Designing a minibinder for a Turicibacter DUF2089 protein

The surface this binder covers runs from the target's N-terminal loops, with their exposed tyrosines, across charged helical residues to a mostly hydrophobic patch near the C-terminus. The target is a DUF2089 domain-containing protein from Turicibacter, possibly just one domain of it. The 89-residue binder lays its first helix along this surface, with its second helix alongside. All structures and binding outcomes here are computed, not measured.

Target sequence: MKQYEVLGHCPICYKRLLVTQLTCQGCKTQINGQYTLNEFCYLDKELLNFAIVFIKNRGNIKEVERELGISYPTVRRMLDQTIQGLGFTTGQETIDKQDSLSQLERGDITVEEATECLKR

Starting binder: GLSIKEEIEEKIKRRLKNNLENLIQLAEAIKNDGATVINPEEGLKAQIEMLKLYKKFGLYDEYKKLLKEGKVPKFFTEKEMEEVEKIVQ

The two are predicted to dock like this:
């Protein structure tokens, strides 16, 4: 029986998903309710993989560059995006830009809403 | 640095790639493991908007290939898909 990693976002509208049932693999107890996932589970898979590599290498930027085959500026950018995805602010950007980027990364605004920002 | 527009577009593209991976996983769960989806009219409208973004960011041809291969869920009938194609183009 194949098991799948949980989806953090609806593949239809990209809003965050809730868990309504948990089943113990041992005793088969079912726990029904409304549960959020851990904030890491809501990261896009690319950012989650980045976070794992970053922790695995104890934050050593050169080792992260080597393992992922990316440049130093890209490591810094992806770290900022991961931090934003976890719900934190990351810099000296304007208040409006920080709000828009954080809202998009957390899933607080839809892809359609973010697209409207591009039309301004 | 990147402009705010470029940063938003980069985040959208990453989100679309992640969404496509989720569709692939969902199709596999439906085919092999008994997963089901109840997709109301609002969800179908949201899917059309998502496909427009796939087109804008260069993912629509890959999506169509996967759909023909049965590797993403089929949300539209063949007749509905003809109308969706007109909208997305």
């Amino acid at each position: 029986m194949k098991q799948y990693e949980v989806l953090g976002h609806c593949p239809i509208c990209y809003k965050r998903l809730l868990v309504t049932q948990l089943t113990c693999q041992g005793c088969k107890t079912q726990i029904n309710g409304q549960y959020t996932l851990n904030e890491f589970c809501y990261l896009d898979k690319e950012l989650l993989n980045f976070a794992i590599v970053f922790i695995k290498n104890r934050g050593n930027i050169k080792e992260v560059e080597r393992e992922l085959g990316i440049s130093y500026p890209t490591v810094r950018r992806m770290l900022d995006q991961t931090i934003q995805g976890l719900g934190f602010t990351t810099g000296q950007e304007t208040i409006d830009k920080q709000d828009s980027l954080s809202q998009l990364e957390r899933g607080d605004i839809t892809v359609e809403e973010a697209t409207e920002c591009l039309k301004r | 640095g990147l402009s705010i527009k470029e940063e938003i577009e980069e985040k959208i593209k990453r989100r679309l790639k992640n969404n496509l991976e989720n569709l692939i996983q969902l199709a596999e769960a439906i085919k092999n493991d008994g997963a089901t989806v109840i997709n109301p009219e609002e969800g179908l409208k949201a899917q059309i908007e998502m496909l427009k973004l796939y087109k804008k960011f260069g993912l629509y041809d890959e999506y169509k290939k996967l759909l023909k291969e049965g590797k993403v869920p089929k949300f539209f009938t063949e007749k509905e898909m003809e109308e969706v194609e007109k909208i997305v183009q």

Every mutation is in the binder. Each design is made from and compared with the running best, initially the starting binder.

Q: What happens with E to Q at position 28 and M to Y at position 50, one in each helix?

A: Predicted affinity is about the same, so neither is kept. Y50 rests against target C13 and Y14, where methionine only grazed target I12, but Q28 gives up a salt bridge to target K2. Gain and loss may cancel.

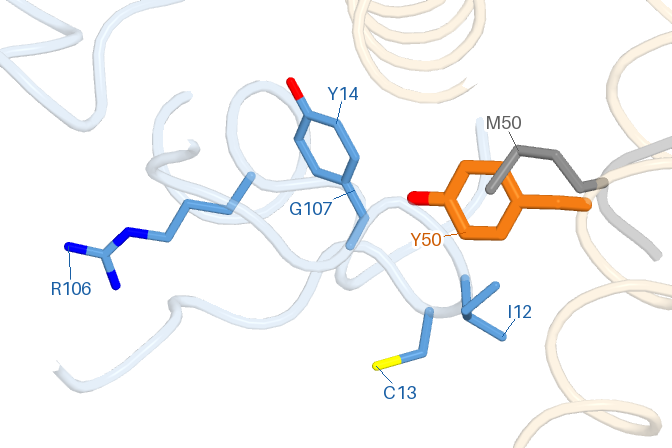
M to Y at position 50 near target I12, C13 and Y14, with the old side chain gray, the new one orange and target residues blue. Throughout, dashed lines are the polar contacts of just the one model drawn; the text goes by what most predictions agree on, which may be fewer bonds.

Q: What about K to R at position 11, in the first helix, with N to I at position 39, in a loop?

A: Predicted affinity is higher, and this becomes the running best. R11 keeps lysine's salt bridge to target E105, adding contact with target Q81 and a hydrogen bond to the target's L101 backbone. Position 39 skims target I12 either way, so arginine's broader hydrogen-bonding group is the likelier cause.

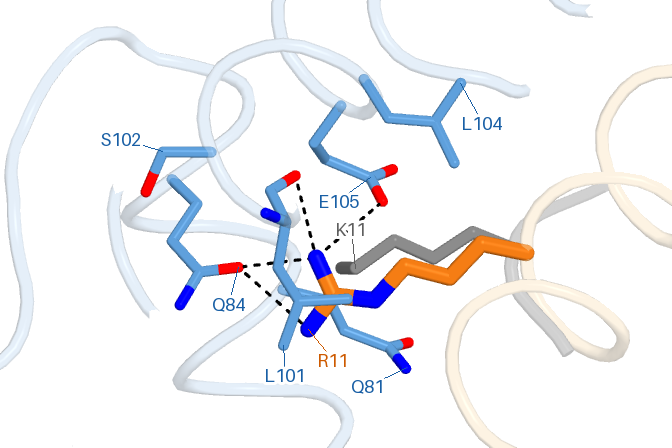
K to R at position 11, with target Q81, Q84, L101 and E105.

Q: How does the first helix take K to L at position 5, R to W at position 11, R to H at position 14 and E to Y at position 21?

A: Predicted affinity is far lower, and the binder cannot be placed reliably. Both arginines had paired with target E105, and R14 also with target D44. Stripping positive charge from this acidic area is a plausible cause, though no mutation is tested alone.

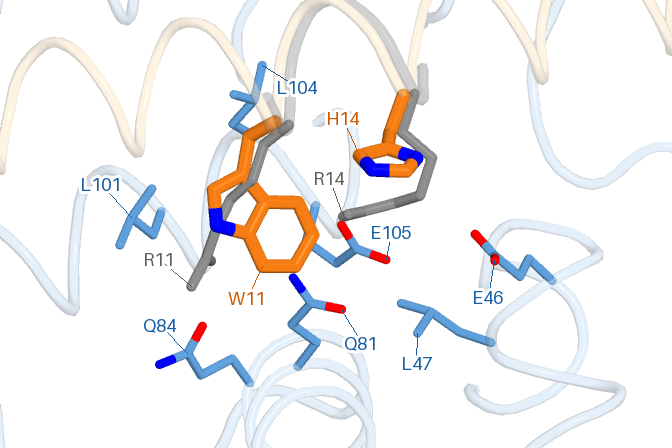
R to W at position 11 and R to H at position 14, with target E46, Q81 and E105.

Q: And R to D at position 15 with A to N at position 29, in the same helix?

A: This pair has far lower predicted affinity and no dependable binding orientation. R15 had lain against target Y14, L104 and V111, and A29 against target Y4. A short, charged aspartate probably suits those hydrophobic neighbours poorly.

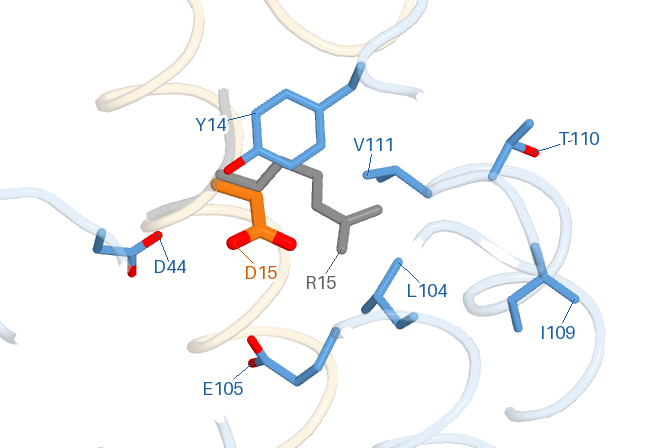
R to D at position 15, with target Y14, L104 and V111.

Q: What follows from Q to I at position 25 and Q to V at position 47, one in each helix?

A: Lower predicted affinity follows. V47 gains contact with target I12, but I25 loosens against target Y4 and cannot make glutamine's hydrogen bond to the target's E5 backbone, which may be the greater cost.

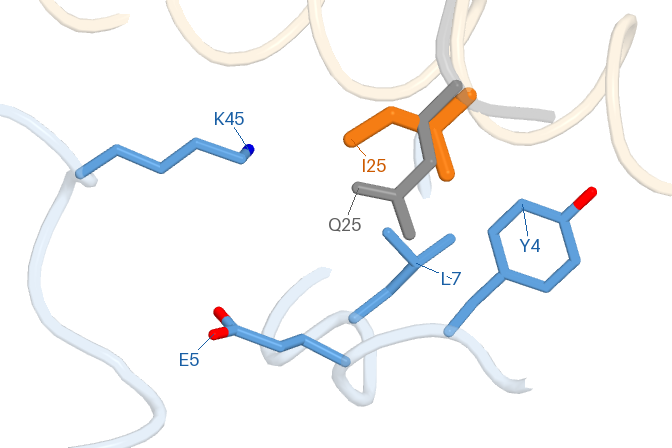
Q to I at position 25, with target Y4, E5 and L7.

Q: What comes of L to F at position 2, E to R at position 9, E to M at position 21 and A to L at position 46?

A: Predicted affinity is essentially unchanged, and the running best stays. F2 makes no lasting contact, while R9 and L46 keep their predecessors' partners, target L118 and C13. M21 sits closer against target K45, with no evident net benefit.

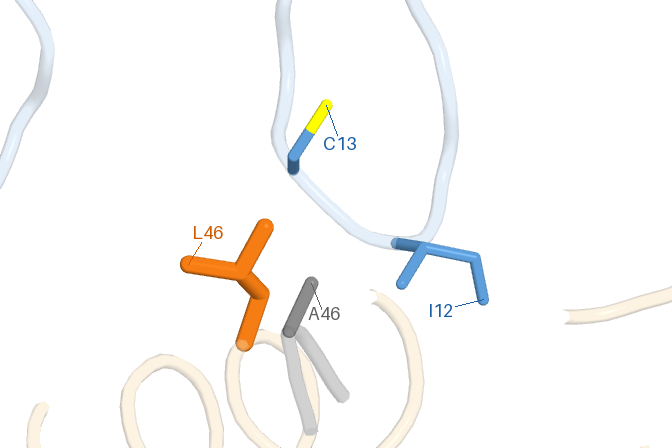
A to L at position 46, with target I12 and C13.

Q: What about R to E at position 11, R to I at position 15, N to Q at position 18 and Q to Y at position 47?

A: Predicted affinity is lower. E11 replaces the salt bridge to target E105 with likely repulsion, and the longer Q18 loses hydrogen bonds to target Y14 and D44. I15 still touches target Y14 and L104, and Y47 meets target I12. The polar losses seem the likeliest explanation.

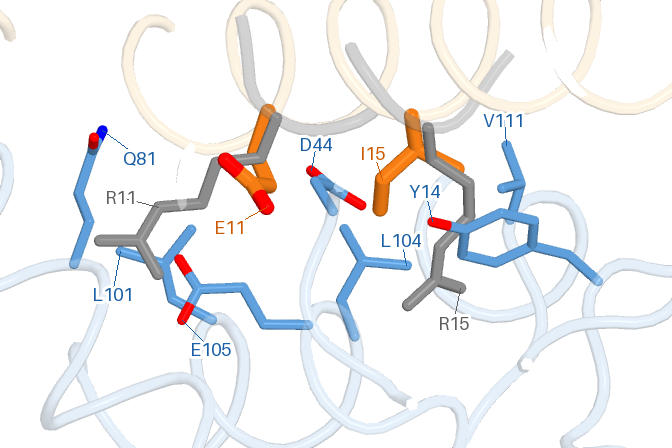
R to E at position 11 and R to I at position 15, with target Y14, L104 and E105.

Q: How does I to E at position 4 fare with R to I at position 15?

A: The pair gives higher predicted affinity and is carried forward. E4 leaves target K97 and hardly reaches the target at all. I15 gives up a hydrogen bond to the target's L104 backbone but nestles against target Y14, L104 and E105, where a compact hydrophobic group may fit well. Evidently a mutation from a losing design can still belong in a winning one.

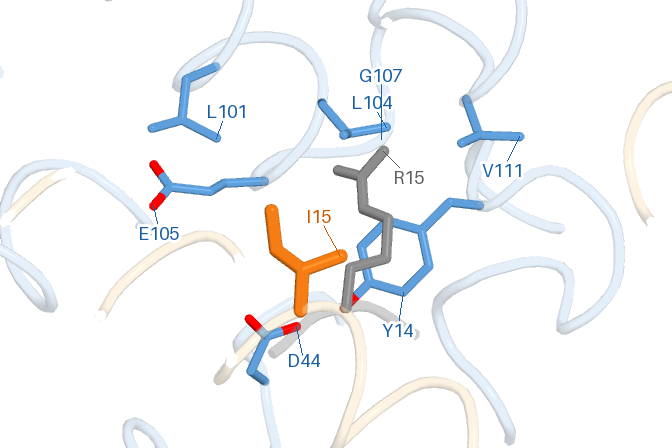
R to I at position 15, with target Y14, L104 and E105.

Q: What do N to R at position 18 and Q to K at position 25 do along the first helix?

A: They leave predicted affinity far lower. R18 loses asparagine's hydrogen bonds to target Y14, D44 and the K45 backbone, while K25 loses the bond to the target's E5 backbone. These sites appear to need well-placed amides more than long, positive side chains.

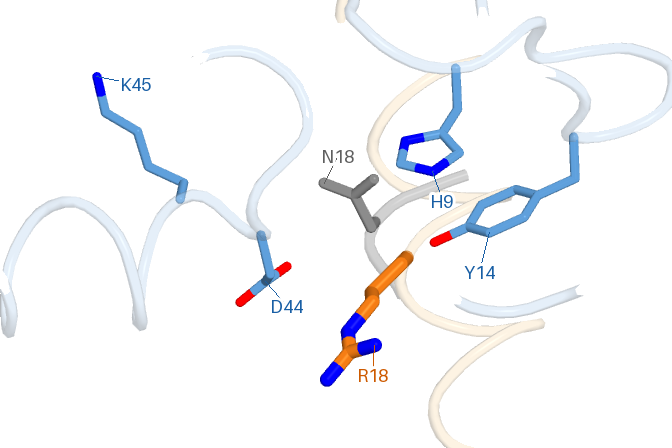
N to R at position 18, with target Y14, D44 and K45.

Q: What about E to D at position 7 with I to R at position 15?

A: Predicted affinity is lower. The shorter D7 scarcely reaches target R77, and R15 trades contact with target L104 and E105 for V111. This fits a preference for isoleucine at position 15, although D7 may contribute.

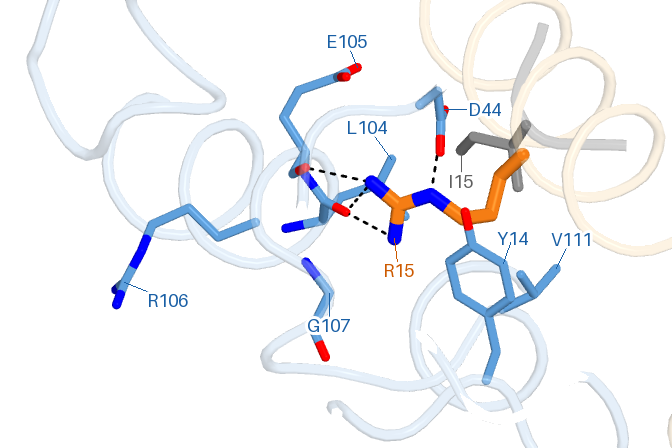
I to R at position 15, with target Y14, L104, E105 and V111.

Q: What results from E to D at position 28, A to Q at position 29, Q to Y at position 47 and V to I at position 72?

A: Predicted affinity is higher, and all four enter the running best. D28 keeps the salt bridge to target K2 and adds hydrogen bonds to target Y4, perhaps because its shorter side chain positions the acid better. Q29 also touches target Y4, Y47 meets target I12, and I72 stays off the interface. The credit cannot be divided.

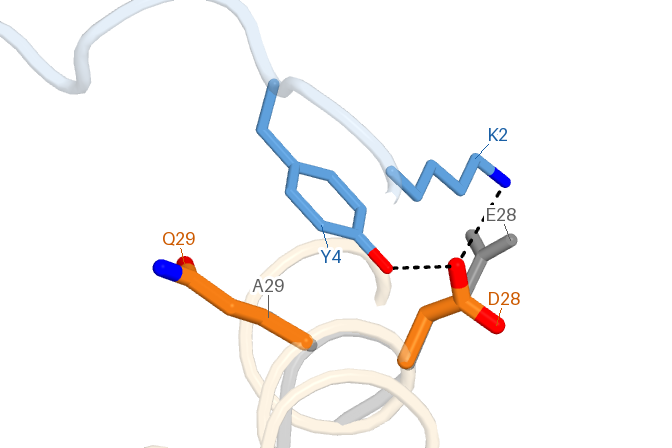
E to D at position 28 and A to Q at position 29, with target K2 and Y4.

Q: What happens on reverting R to K at position 11 and Q to A at position 29?

A: The reversions bring far lower predicted affinity. K11 still pairs with target E105 but lacks the hydrogen bond R11 now makes to target S102, while A29 still touches target Y4. Charge alone seems insufficient at position 11, though these contacts hardly explain so large a drop.

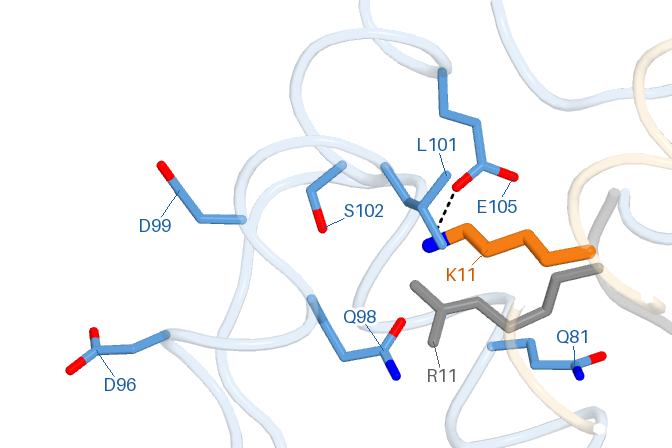
R to K at position 11, with target L101, S102 and E105.

Q: How about E to F at position 10 and E to F at position 21, both in the first helix?

A: Predicted affinity holds roughly level, and neither is adopted. F21 leans on target K45 as glutamate did. F10 forfeits a salt bridge to target R77, suggesting that this pairing is dispensable.

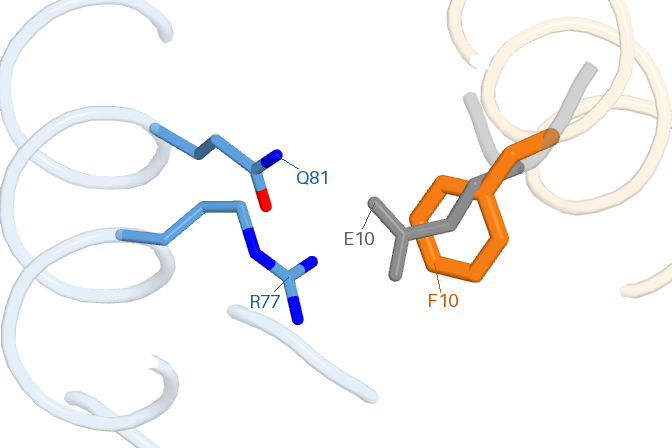
E to F at position 10, with target R77 and Q81.

Q: What is the effect of D to N at position 33 with Y to E at position 47?

A: Predicted affinity is higher, making this the running best. Where aspartate only brushed the target, N33 contacts target M1 and hydrogen-bonds to its K2 backbone, possibly helped by the amide's ability to donate a hydrogen. E47 gives up close contact with target I12, so that contact appears unnecessary.

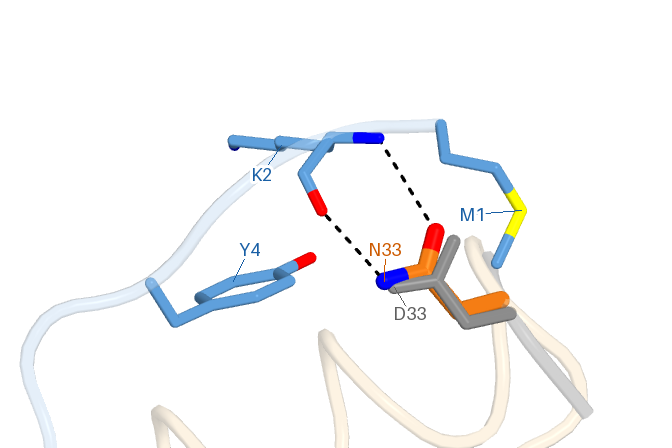
D to N at position 33, with target M1, K2 and Y4.

Q: What about N to T at position 18, E to N at position 21, N to A at position 32 and A to P at position 46?

A: Predicted affinity is far lower, and the binder shifts. T18 loses the hydrogen bonds around target Y14, D44 and K45, N21 leaves target K45, and A32 cannot hydrogen-bond to target Y4. P46 draws back from target C13 and may distort the second helix. Any of these could contribute.

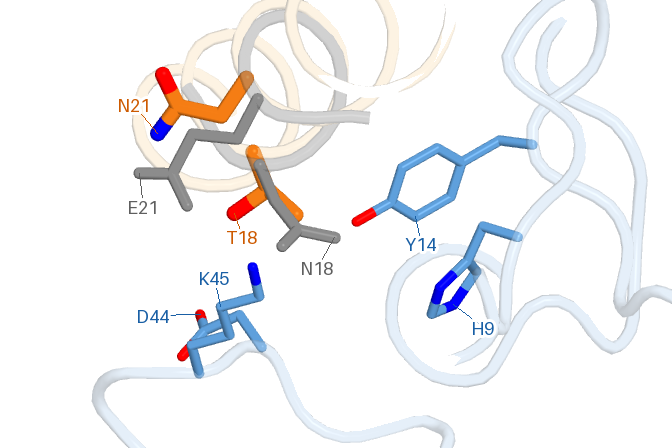
N to T at position 18 and E to N at position 21, with target Y14, D44 and K45.

Q: What comes of E to R at position 9 and E to Y at position 47?

A: Lower predicted affinity results, so both are dropped. Position 9 has no lasting contact either way, and Y47 regains target I12. Binder contacts with target R77 disappear elsewhere, but the local changes do not explain the result.

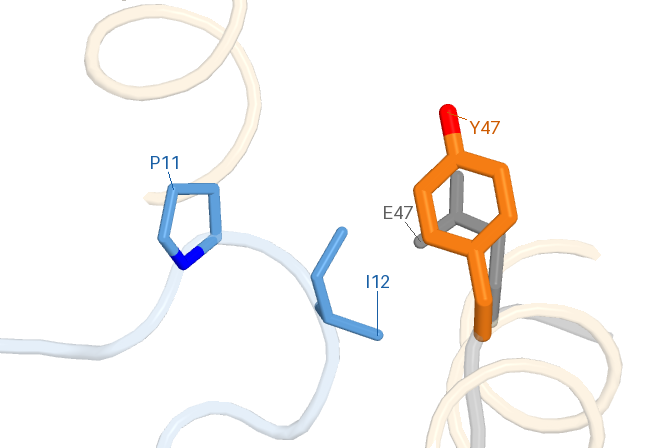
E to Y at position 47, with target P11 and I12.

The overall best is the design that introduces N33 and E47. Its predicted affinity is far higher than the starting binder's, and its interface is modelled with confidence.

Final binder: GLSEKEEIEERIKRILKNNLENLIQLADQIKNNGATVIIPEEGLKAEIEMLKLYKKFGLYDEYKKLLKEGKIPKFFTEKEMEEVEKIVQ

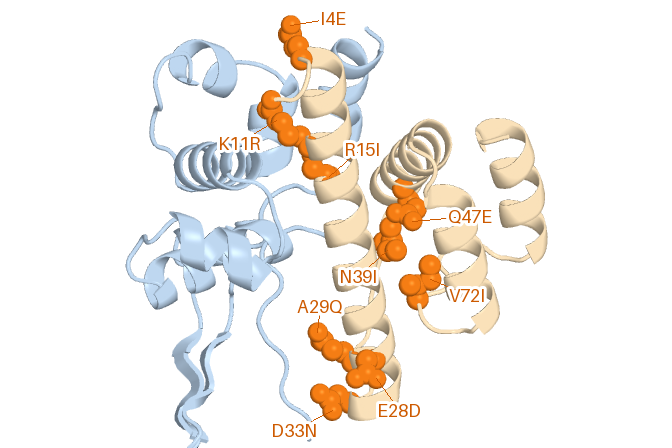
The whole final complex, with the target pale blue, the binder pale orange and side chains that differ from the start as orange spheres.

The predictions favor a first helix that matches each patch it crosses, although every design combines mutations, so individual preferences are inferences. They favor arginine at binder position 11 beside target S102 and E105, retaining R14 near target D44 and E46, and hydrophobic I15 against target Y14 and L104. Binder N18 and Q25 supply amides that reach the target's backbone, and every design replacing either has lower predicted affinity. Around target M1, K2 and Y4, the favored binder residues are polar: D28, Q29, N32 and N33.

The predictions argue against acids at binder positions 11 and 15, against replacing the amides at 18 and 25, and possibly against proline in the second helix. Extra hydrophobic bulk at binder positions 10, 21, 46, 47 and 50 brings no consistent predicted gain.